# Mutating a minibinder against a Planctomycetia response regulatory domain-containing protein

Target sequence: MIAYLSHDQVNRTLVRRMARRLGLDLVVLSLKEADQAVAADLLVLDLDSLPSDTRSKLFLRVGNGELRSGVAVHSYHLTSSEARTLQVAGVRVTRRLTAAVFVVRKLAVA

Starting minibinder sequence: MLTEAEREEEIRKARSKLLQLEDYLEFMAGVTYEEIVSAEDIETSDVKSRLKPGQREMLEIYYDTRERLRELEREA

Modelled complex:
Amino acid sequence: MIAYLSHDQVNRTLVRRMARRLGLDLVVLSLKEADQAVAADLLVLDLDSLPSDTRSKLFLRVGNGELRSGVAVHSYHLTSSEARTLQVAGVRVTRRLTAAVFVVRKLAVA
Amino acid sequence: MLTEAEREEEIRKARSKLLQLEDYLEFMAGVTYEEIVSAEDIETSDVKSRLKPGQREMLEIYYDTRERLRELEREA
């Protein structure tokens, strides 16, 4: 399962529409479904959408390699230190929502 | 009444939303940043006739968000 997790309803709608156009089998999830999201084979995170407490908890889990998922994130507000931490953990870091969706497409074709 | 920290966070969120919507509209509808920002609202937009209804909805959200950002910046 490939999942996109976002607390932002507009971003969830955008990703749903992009996935449909690109023919991607991508499940779009809200925070109510976070347990399903973290169990995905590939997880895309909208970090900027998350409440501060949730963001901090997920950042630590992802940065420590605690998820078995492959992980990509998109964020305009990562510090240089945060981005480095995620990259060291093997996380694909992007700024744009569309770039994050294209990471999914690349991995799905491979 | 927003605190300084709350206002800064709302500004950051609004700026991110504008960037995400620009990126989306360029990808889905082929409209450029310049075509989007040249109008003051959906009514004056030259590109709205090229958009599907759902895309027009997102363009309207773009202009509403830009107006909110301008308000937040004026209250500084």

All structures and effects on binding described here were computed, and none was tested experimentally.

## Leu19→Met and Asp23→Glu

Leu19→Met with Asp23→Glu, both in the binder's first helix, was a predicted gain for binding over the starting design. Met19 lay against target Tyr76, as leucine had. Glu23 traded aspartate's hydrogen bonds with target Thr98 for bonds to Tyr76 and the Leu97 backbone, perhaps through its longer reach. Binder Tyr24 gained a hydrogen bond to target Arg17, while binder Gln20 lost those to His74 and Leu97. Neither mutation could be credited alone, and both were kept in what became the current lead.

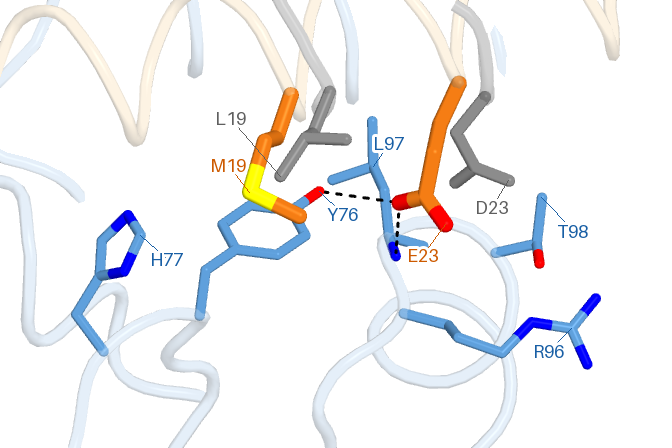
Leu19→Met and Asp23→Glu near target Tyr76, Leu97 and Thr98, with old side chains gray, new ones orange and target residues blue. The close-ups each come from a single predicted structure, whose polar contacts are dashed; the text follows the consensus of the predictions, so the two can differ.

## Phe27→Trp

The binder carrying Phe27→Trp underperformed the current lead in predicted binding. Phe27, in the first helix, rested against target Met18, Leu22 and Thr98. Tryptophan kept these partners and also reached Arg21 and Phe102, so the contacts did not explain the loss. The larger ring may have fitted less comfortably, and Phe27 stayed.

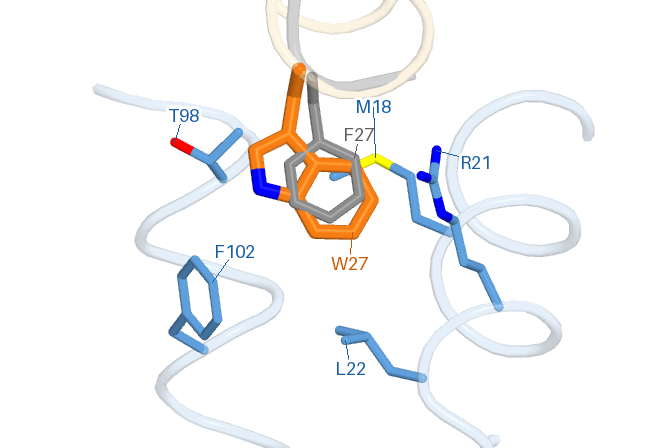
Phe27→Trp beside target Met18, Arg21, Leu22, Thr98 and Phe102.

## Lys13→Phe and Met28→Val

The variant with Lys13→Phe and Met28→Val was predicted to bind far more weakly than the current lead. In the lead's first helix, Lys13 skimmed the target loop from Asp48 to Pro51, and Met28 lay against target Arg17, Met18 and Arg21. The variant could not be placed reliably on the target, leaving no new contacts to interpret and no way to divide the blame. It was set aside.

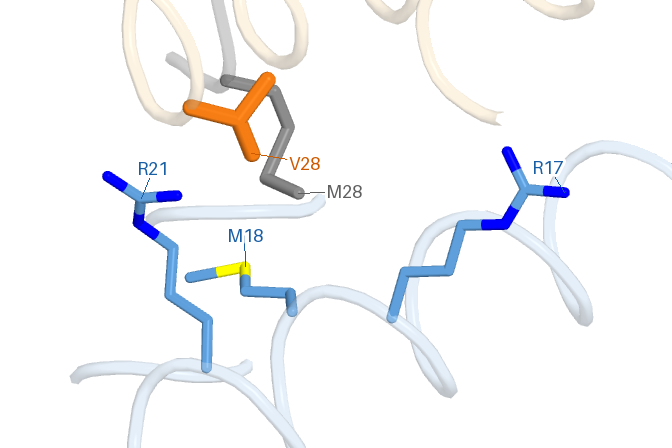
Met28→Val with target Arg17, Met18 and Arg21.

## Arg12→Gln and Glu23→Gln

When given Arg12→Gln and Glu23→Gln, the binder was modelled to bind less strongly. Replacing Arg12, in the first helix, removed a positive charge near target Arg55, and the glutamine made a backbone hydrogen bond to target His77. Gln23 kept the bond to the target's Leu97 backbone but lost its hold on Tyr76. That loss may have outweighed any relief from repulsion, although the mutations were not separated. Neither was kept.

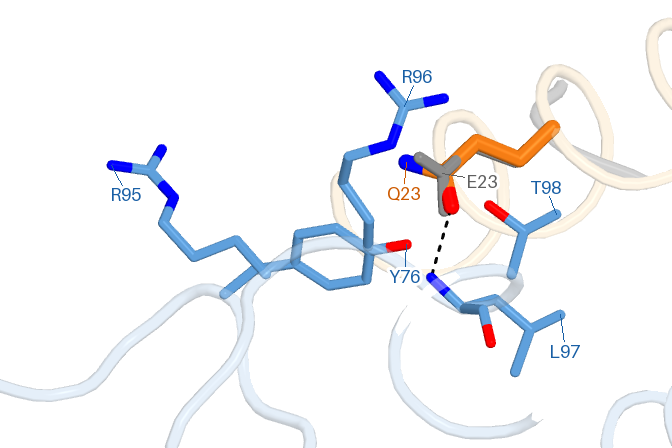
Glu23→Gln near target Tyr76, Arg96 and Leu97.

## Ser16→Gly and Met28→Val

With Ser16→Gly and Met28→Val, the binder was expected to bind less tightly. Glycine removed the hydrogen bond from Ser16 to target Asp48, and its flexibility may have loosened the first helix. The binder shifted, taking Val28 toward target Thr13 and Leu14 and away from Met18 and Arg21. Binder Lys17 lost its salt bridge to target Asp8, and binder Leu21 and Tyr24 came off target Leu14. The current lead was retained.

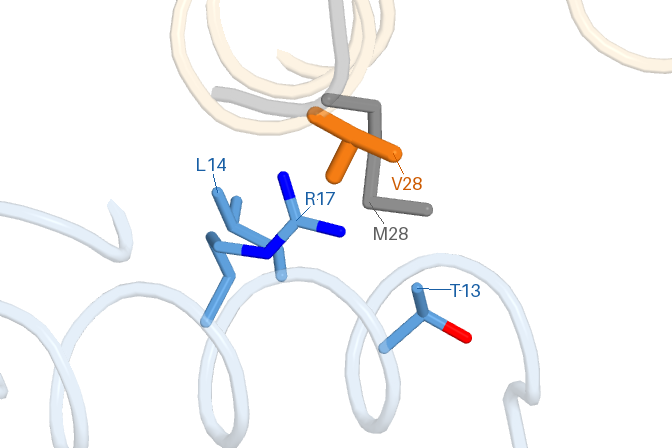
Met28→Val near target Thr13, Leu14 and Arg17, with the old binder laid onto the new pose.

## Gln20→Met and Met58→Ser

Gln20→Met with Met58→Ser was a computed gain for binding. In the first helix, Met20 gave up glutamine's hydrogen bond to target Asn11 and its contact with His74, but stayed nestled among Asn11, Tyr76 and Leu97. A flexible nonpolar side chain plausibly suited the aromatic and aliphatic neighbors better than an amide, which is costly to remove from water. In the third helix, Ser58 largely surrendered methionine's contacts with target Thr13 and Leu14, while binder Ile61 met target Val10. The pair entered the current lead together.

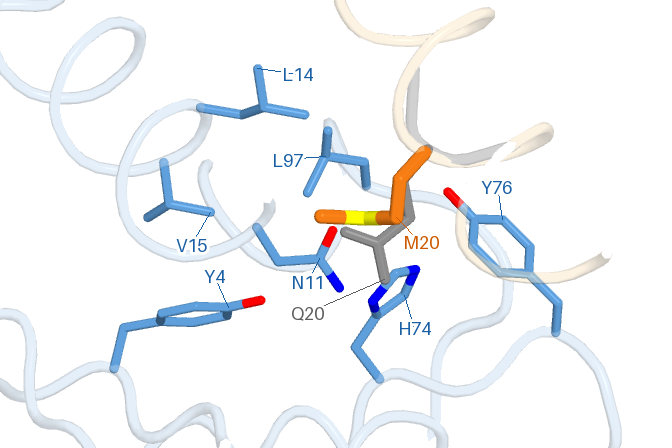
Gln20→Met among target Asn11, His74, Tyr76 and Leu97.

## Phe27→Tyr and Met28→Val

The binder carrying Phe27→Tyr and Met28→Val fell short of the current lead in predicted binding. Tyr27 touched target Met18 and Arg21 but lost Leu22 and Thr98, and Val28 retained only Arg21. The added hydroxyl may have suited this largely nonpolar patch poorly, and valine is both shorter than methionine and less favorable in a helix. Either could have contributed, and both were dropped.

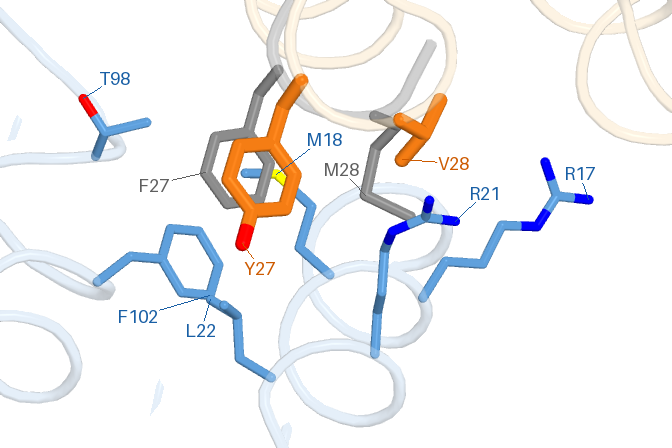
Phe27→Tyr and Met28→Val beside target Met18, Arg21, Leu22 and Thr98.

## Glu9→Arg and Leu21→Gln

The variant with Glu9→Arg and Leu21→Gln, both in the first helix, was expected to show weaker binding than the current lead. Glu9 had accepted a hydrogen bond from the backbone of target Ser52, a role arginine's side chain cannot fill. Leu21 had leaned on target Leu14, which the polar glutamine only grazed. Each mutation gave up a plausible source of support, and neither was carried forward.

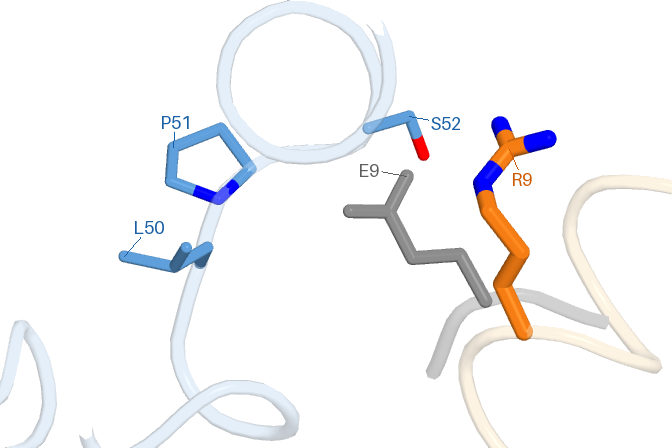
Glu9→Arg near target Leu50, Pro51 and Ser52.

## Met20→Gln

When Met20→Gln was made alone, the binder was predicted to bind far less strongly. Glutamine regained the hydrogen bond to target Asn11 and stayed beside Tyr76, but lost touch with Leu97, as did binder Glu23. This reversal isolated position 20 and suggested that nonpolar packing was worth more here than the hydrogen bond. It also pointed to Met20 as the likely source of the earlier gain with Ser58. Methionine stayed.

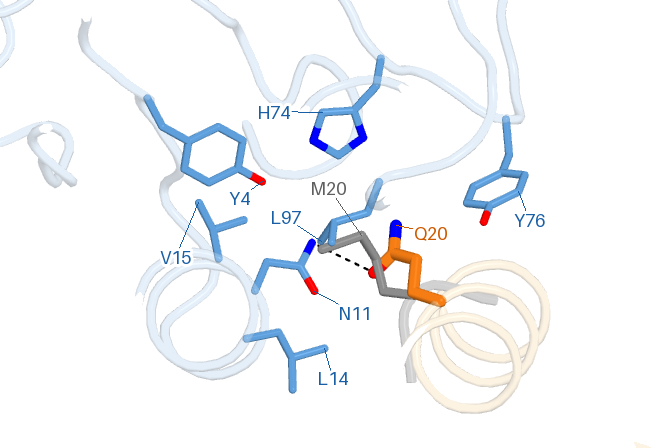
Met20→Gln among target Asn11, Tyr76 and Leu97.

## Arg15→Gln and Gln55→Glu

With Arg15→Gln and Gln55→Glu, the binder was expected to bind about as tightly as the current lead. Gln15, in the first helix, settled against target His77, which arginine had only brushed. In the third helix, Gln55 had grazed target Arg21, but Glu55 found no lasting partner despite its complementary charge. Both positions seemed peripheral, and the lead was unchanged.

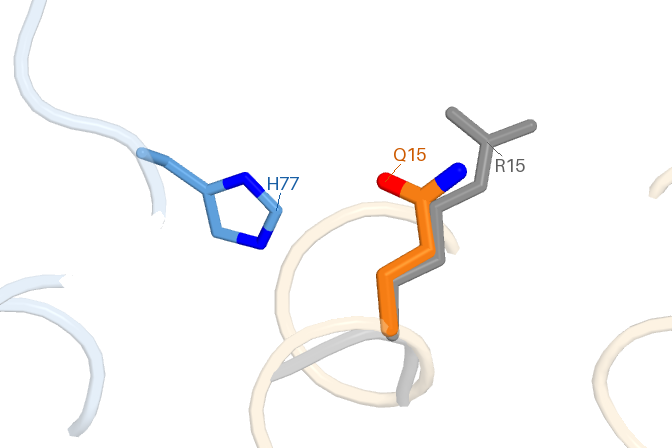
Arg15→Gln beside target His77.

## Arg15→Lys

Arg15→Lys was predicted to be roughly neutral for binding. Lysine preserved both the positive charge and the glancing contact with target His77, again suggesting that little depended on this side chain. The current lead kept Arg15.

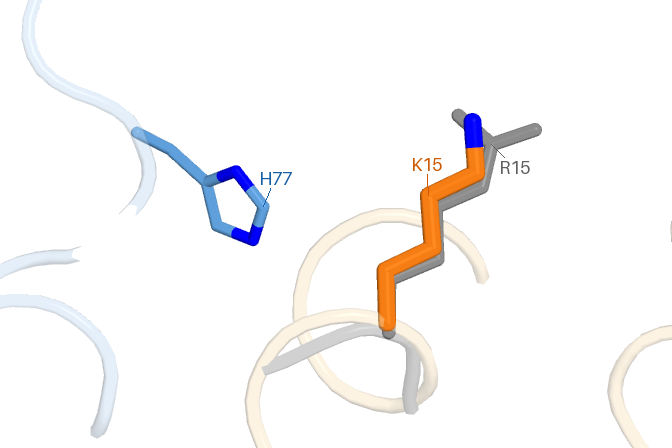
Arg15→Lys beside target His77.

## Lys13→Phe

The binder carrying Lys13→Phe alone outperformed the current lead in modelled binding. Where lysine had hardly engaged the target loop, the phenyl ring lay against Ser49 and Leu50. Neighboring binder Arg12 also gained hydrogen bonds to target Ser52 and the backbones of Asp48 and Leu50. The ring probably supplied a broad nonpolar surface and helped seat the helix against the loop.

This variant became the current lead. It also cast suspicion on Met28→Val in the earlier pairing with Lys13→Phe, though that pair had been made on a different lead.

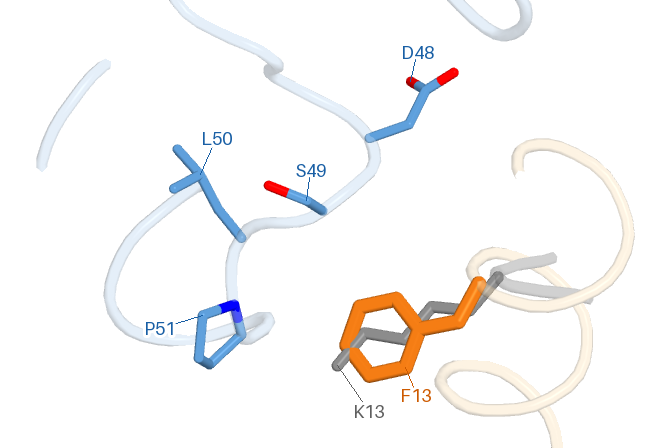
Lys13→Phe beside target Asp48, Ser49, Leu50 and Pro51.

## Met20→Gln and Phe27→Trp

The variant with Met20→Gln and Phe27→Trp was computed to show much weaker binding than the current lead. Gln20 hydrogen-bonded to target Asn11 and still touched Tyr76 and Leu97, while Trp27 added target Phe102 to phenylalanine's partners. Binder Arg12 lost its bond to the target's Leu50 backbone, but the contacts hardly explained so large a drop. Each mutation had already been unfavorable alone, and neither was kept.

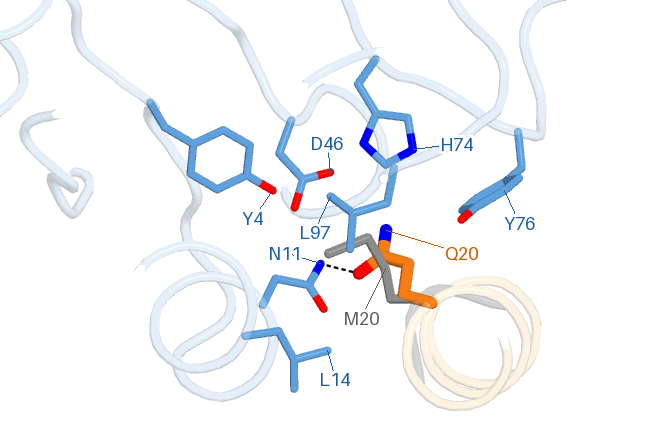
Met20→Gln among target Asn11, Asp46, Tyr76 and Leu97.

## Met20→Gln and Gly54→Asp

When given Met20→Gln and Gly54→Asp, the binder was predicted to bind much less strongly. In the third helix, Asp54 replaced glycine's backbone hydrogen bond to target Arg17 with a salt bridge. Gln20 again bonded to target Asn11 and sat against Tyr76 and Leu97. The cost of a polar amide in methionine's place probably dominated, although the effect of Asp54 alone remained unknown. The current lead stood.

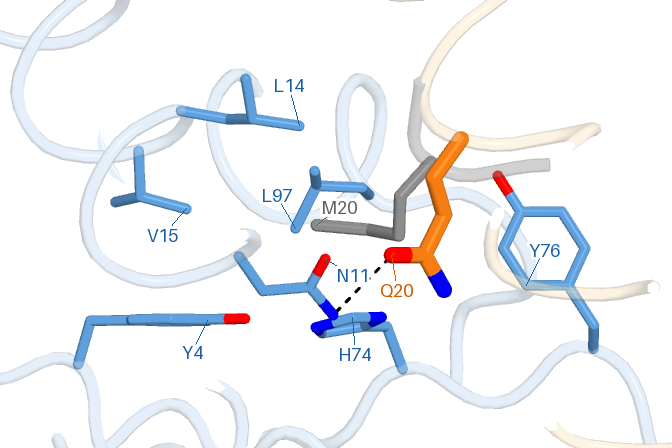
Met20→Gln near target Asn11, His74, Tyr76 and Leu97.

## Ile61→Pro

With Ile61→Pro, the binder was expected to bind far less tightly. Ile61 had reached from the third helix to target Val10, whereas the variant gave no dependable binding arrangement. Proline lacks the backbone amide hydrogen that helical bonding requires, so it may have distorted the binder as well as removing a nonpolar contact. Ile61 was retained.

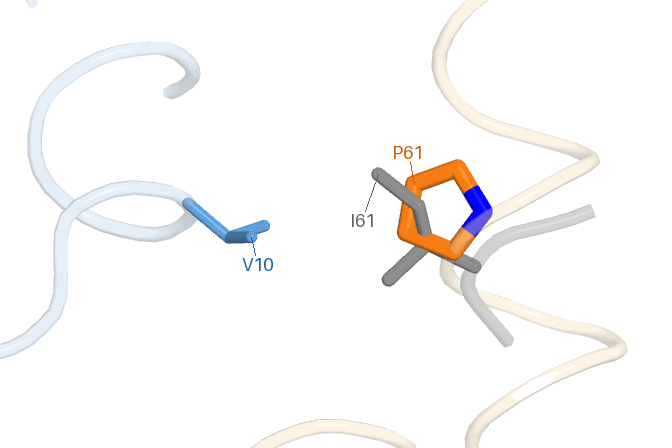
Ile61→Pro with target Val10.

## Ser16→Gly and Phe27→Trp

Ser16→Gly with Phe27→Trp was a large predicted loss for binding. Gly16 made a backbone hydrogen bond to target His77 but lost serine's bond to Asp48, and binder Arg12 let go of the target's Asp48 and Leu50 backbones. Trp27 again extended to target Arg21 and Phe102. A looser hold on the loop may have compounded the cost of the larger ring, and the variant was discarded.

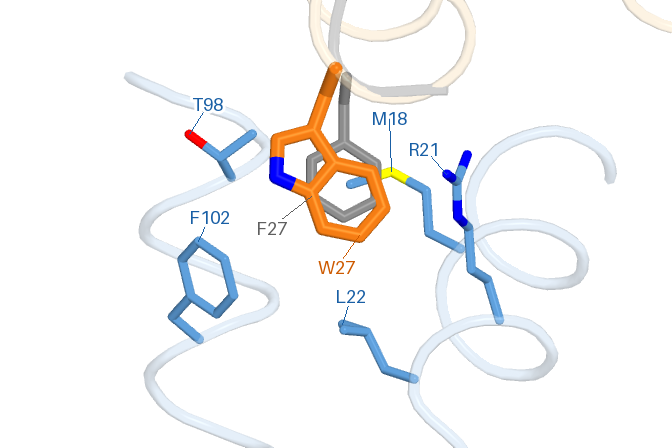
Phe27→Trp near target Met18, Arg21, Leu22, Thr98 and Phe102.

## Met20→Gln and Met28→Val

The binder carrying Met20→Gln and Met28→Val fell far below the current lead in predicted binding. Met20 had sat among target Asn11, Tyr76 and Leu97, while Met28 had touched target Met18 and Arg21 and made a backbone hydrogen bond to the latter. The variant's placement was too uncertain to show what replaced these contacts. The loss agreed with every earlier variant containing either mutation, and neither was adopted.

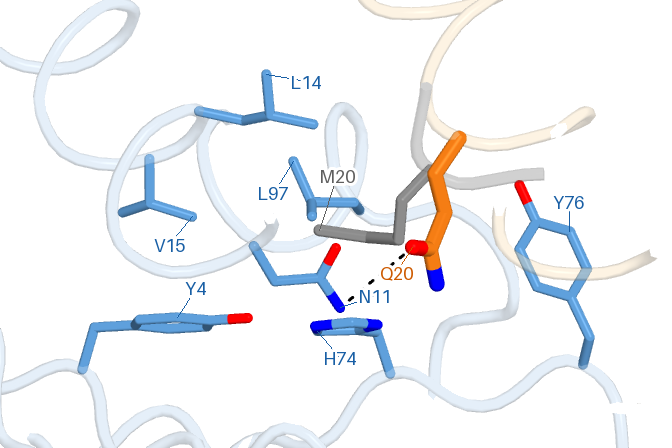
Met20→Gln with target Asn11, Tyr76 and Leu97.

## The final design

The best design overall was the lead that emerged from the single Lys13→Phe mutation. It also carried Leu19→Met, Gln20→Met, Asp23→Glu and Met58→Ser. Its predicted binding was far better than that of the starting design, and its interface was modelled with confidence.

Final sequence: MLTEAEREEEIRFARSKLMMLEEYLEFMAGVTYEEIVSAEDIETSDVKSRLKPGQRESLEIYYDTRERLRELEREA

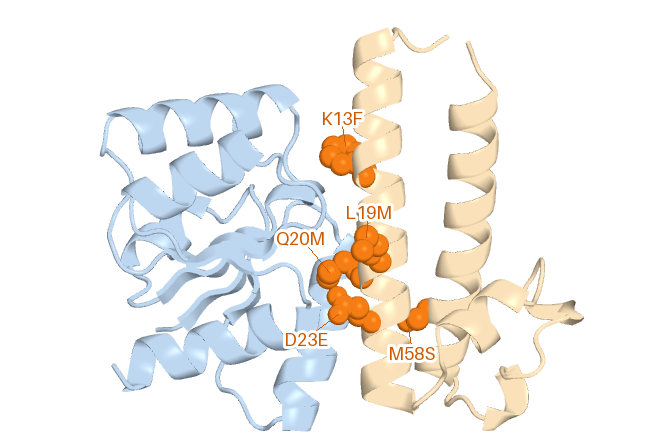
The whole final complex, with the target pale blue, the binder pale orange and side chains that differ from the start as orange spheres.

## What this target wants from a binder

The predictions favored an interface carried mainly by the binder's first helix. The clearest preference was for nonpolar methionine at binder position 20, among target Asn11, Tyr76 and Leu97. Every return to glutamine brought a large predicted loss, even when it added a hydrogen bond. Nearby, binder Met19 and Glu23 were favored as a pair, both touching target Tyr76, with the glutamate also bonding to the Leu97 backbone.

On either side of this center, the predictions favored phenylalanine. Binder Phe13 covered target Ser49 and Leu50, while binder Glu9, Arg12 and Ser16 supplied hydrogen bonds to the stretch from Asp48 to Ser52. Binder Phe27 met target Met18, Leu22 and Thr98, and binder Leu21, Tyr24 and Met28 extended the hydrophobic face along the target helix bearing Leu14 and Met18. Binder Lys17 paired with target Asp8, and the third helix contributed Ile61 against target Val10. Lys17 and Tyr24 were never mutated, so their importance was inferred from contacts alone, while binder position 15 tolerated both replacements tried.

The predictions argued directly against glutamine at binder position 20, tryptophan at 27 and proline at 61. Glycine at 16 and valine at 28 were repeatedly disfavored too, though only in combination with other mutations. Overall, they favored intact helices and well-fitted nonpolar side chains flanked by hydrogen bonds, and an extra contact did not by itself signal a better design.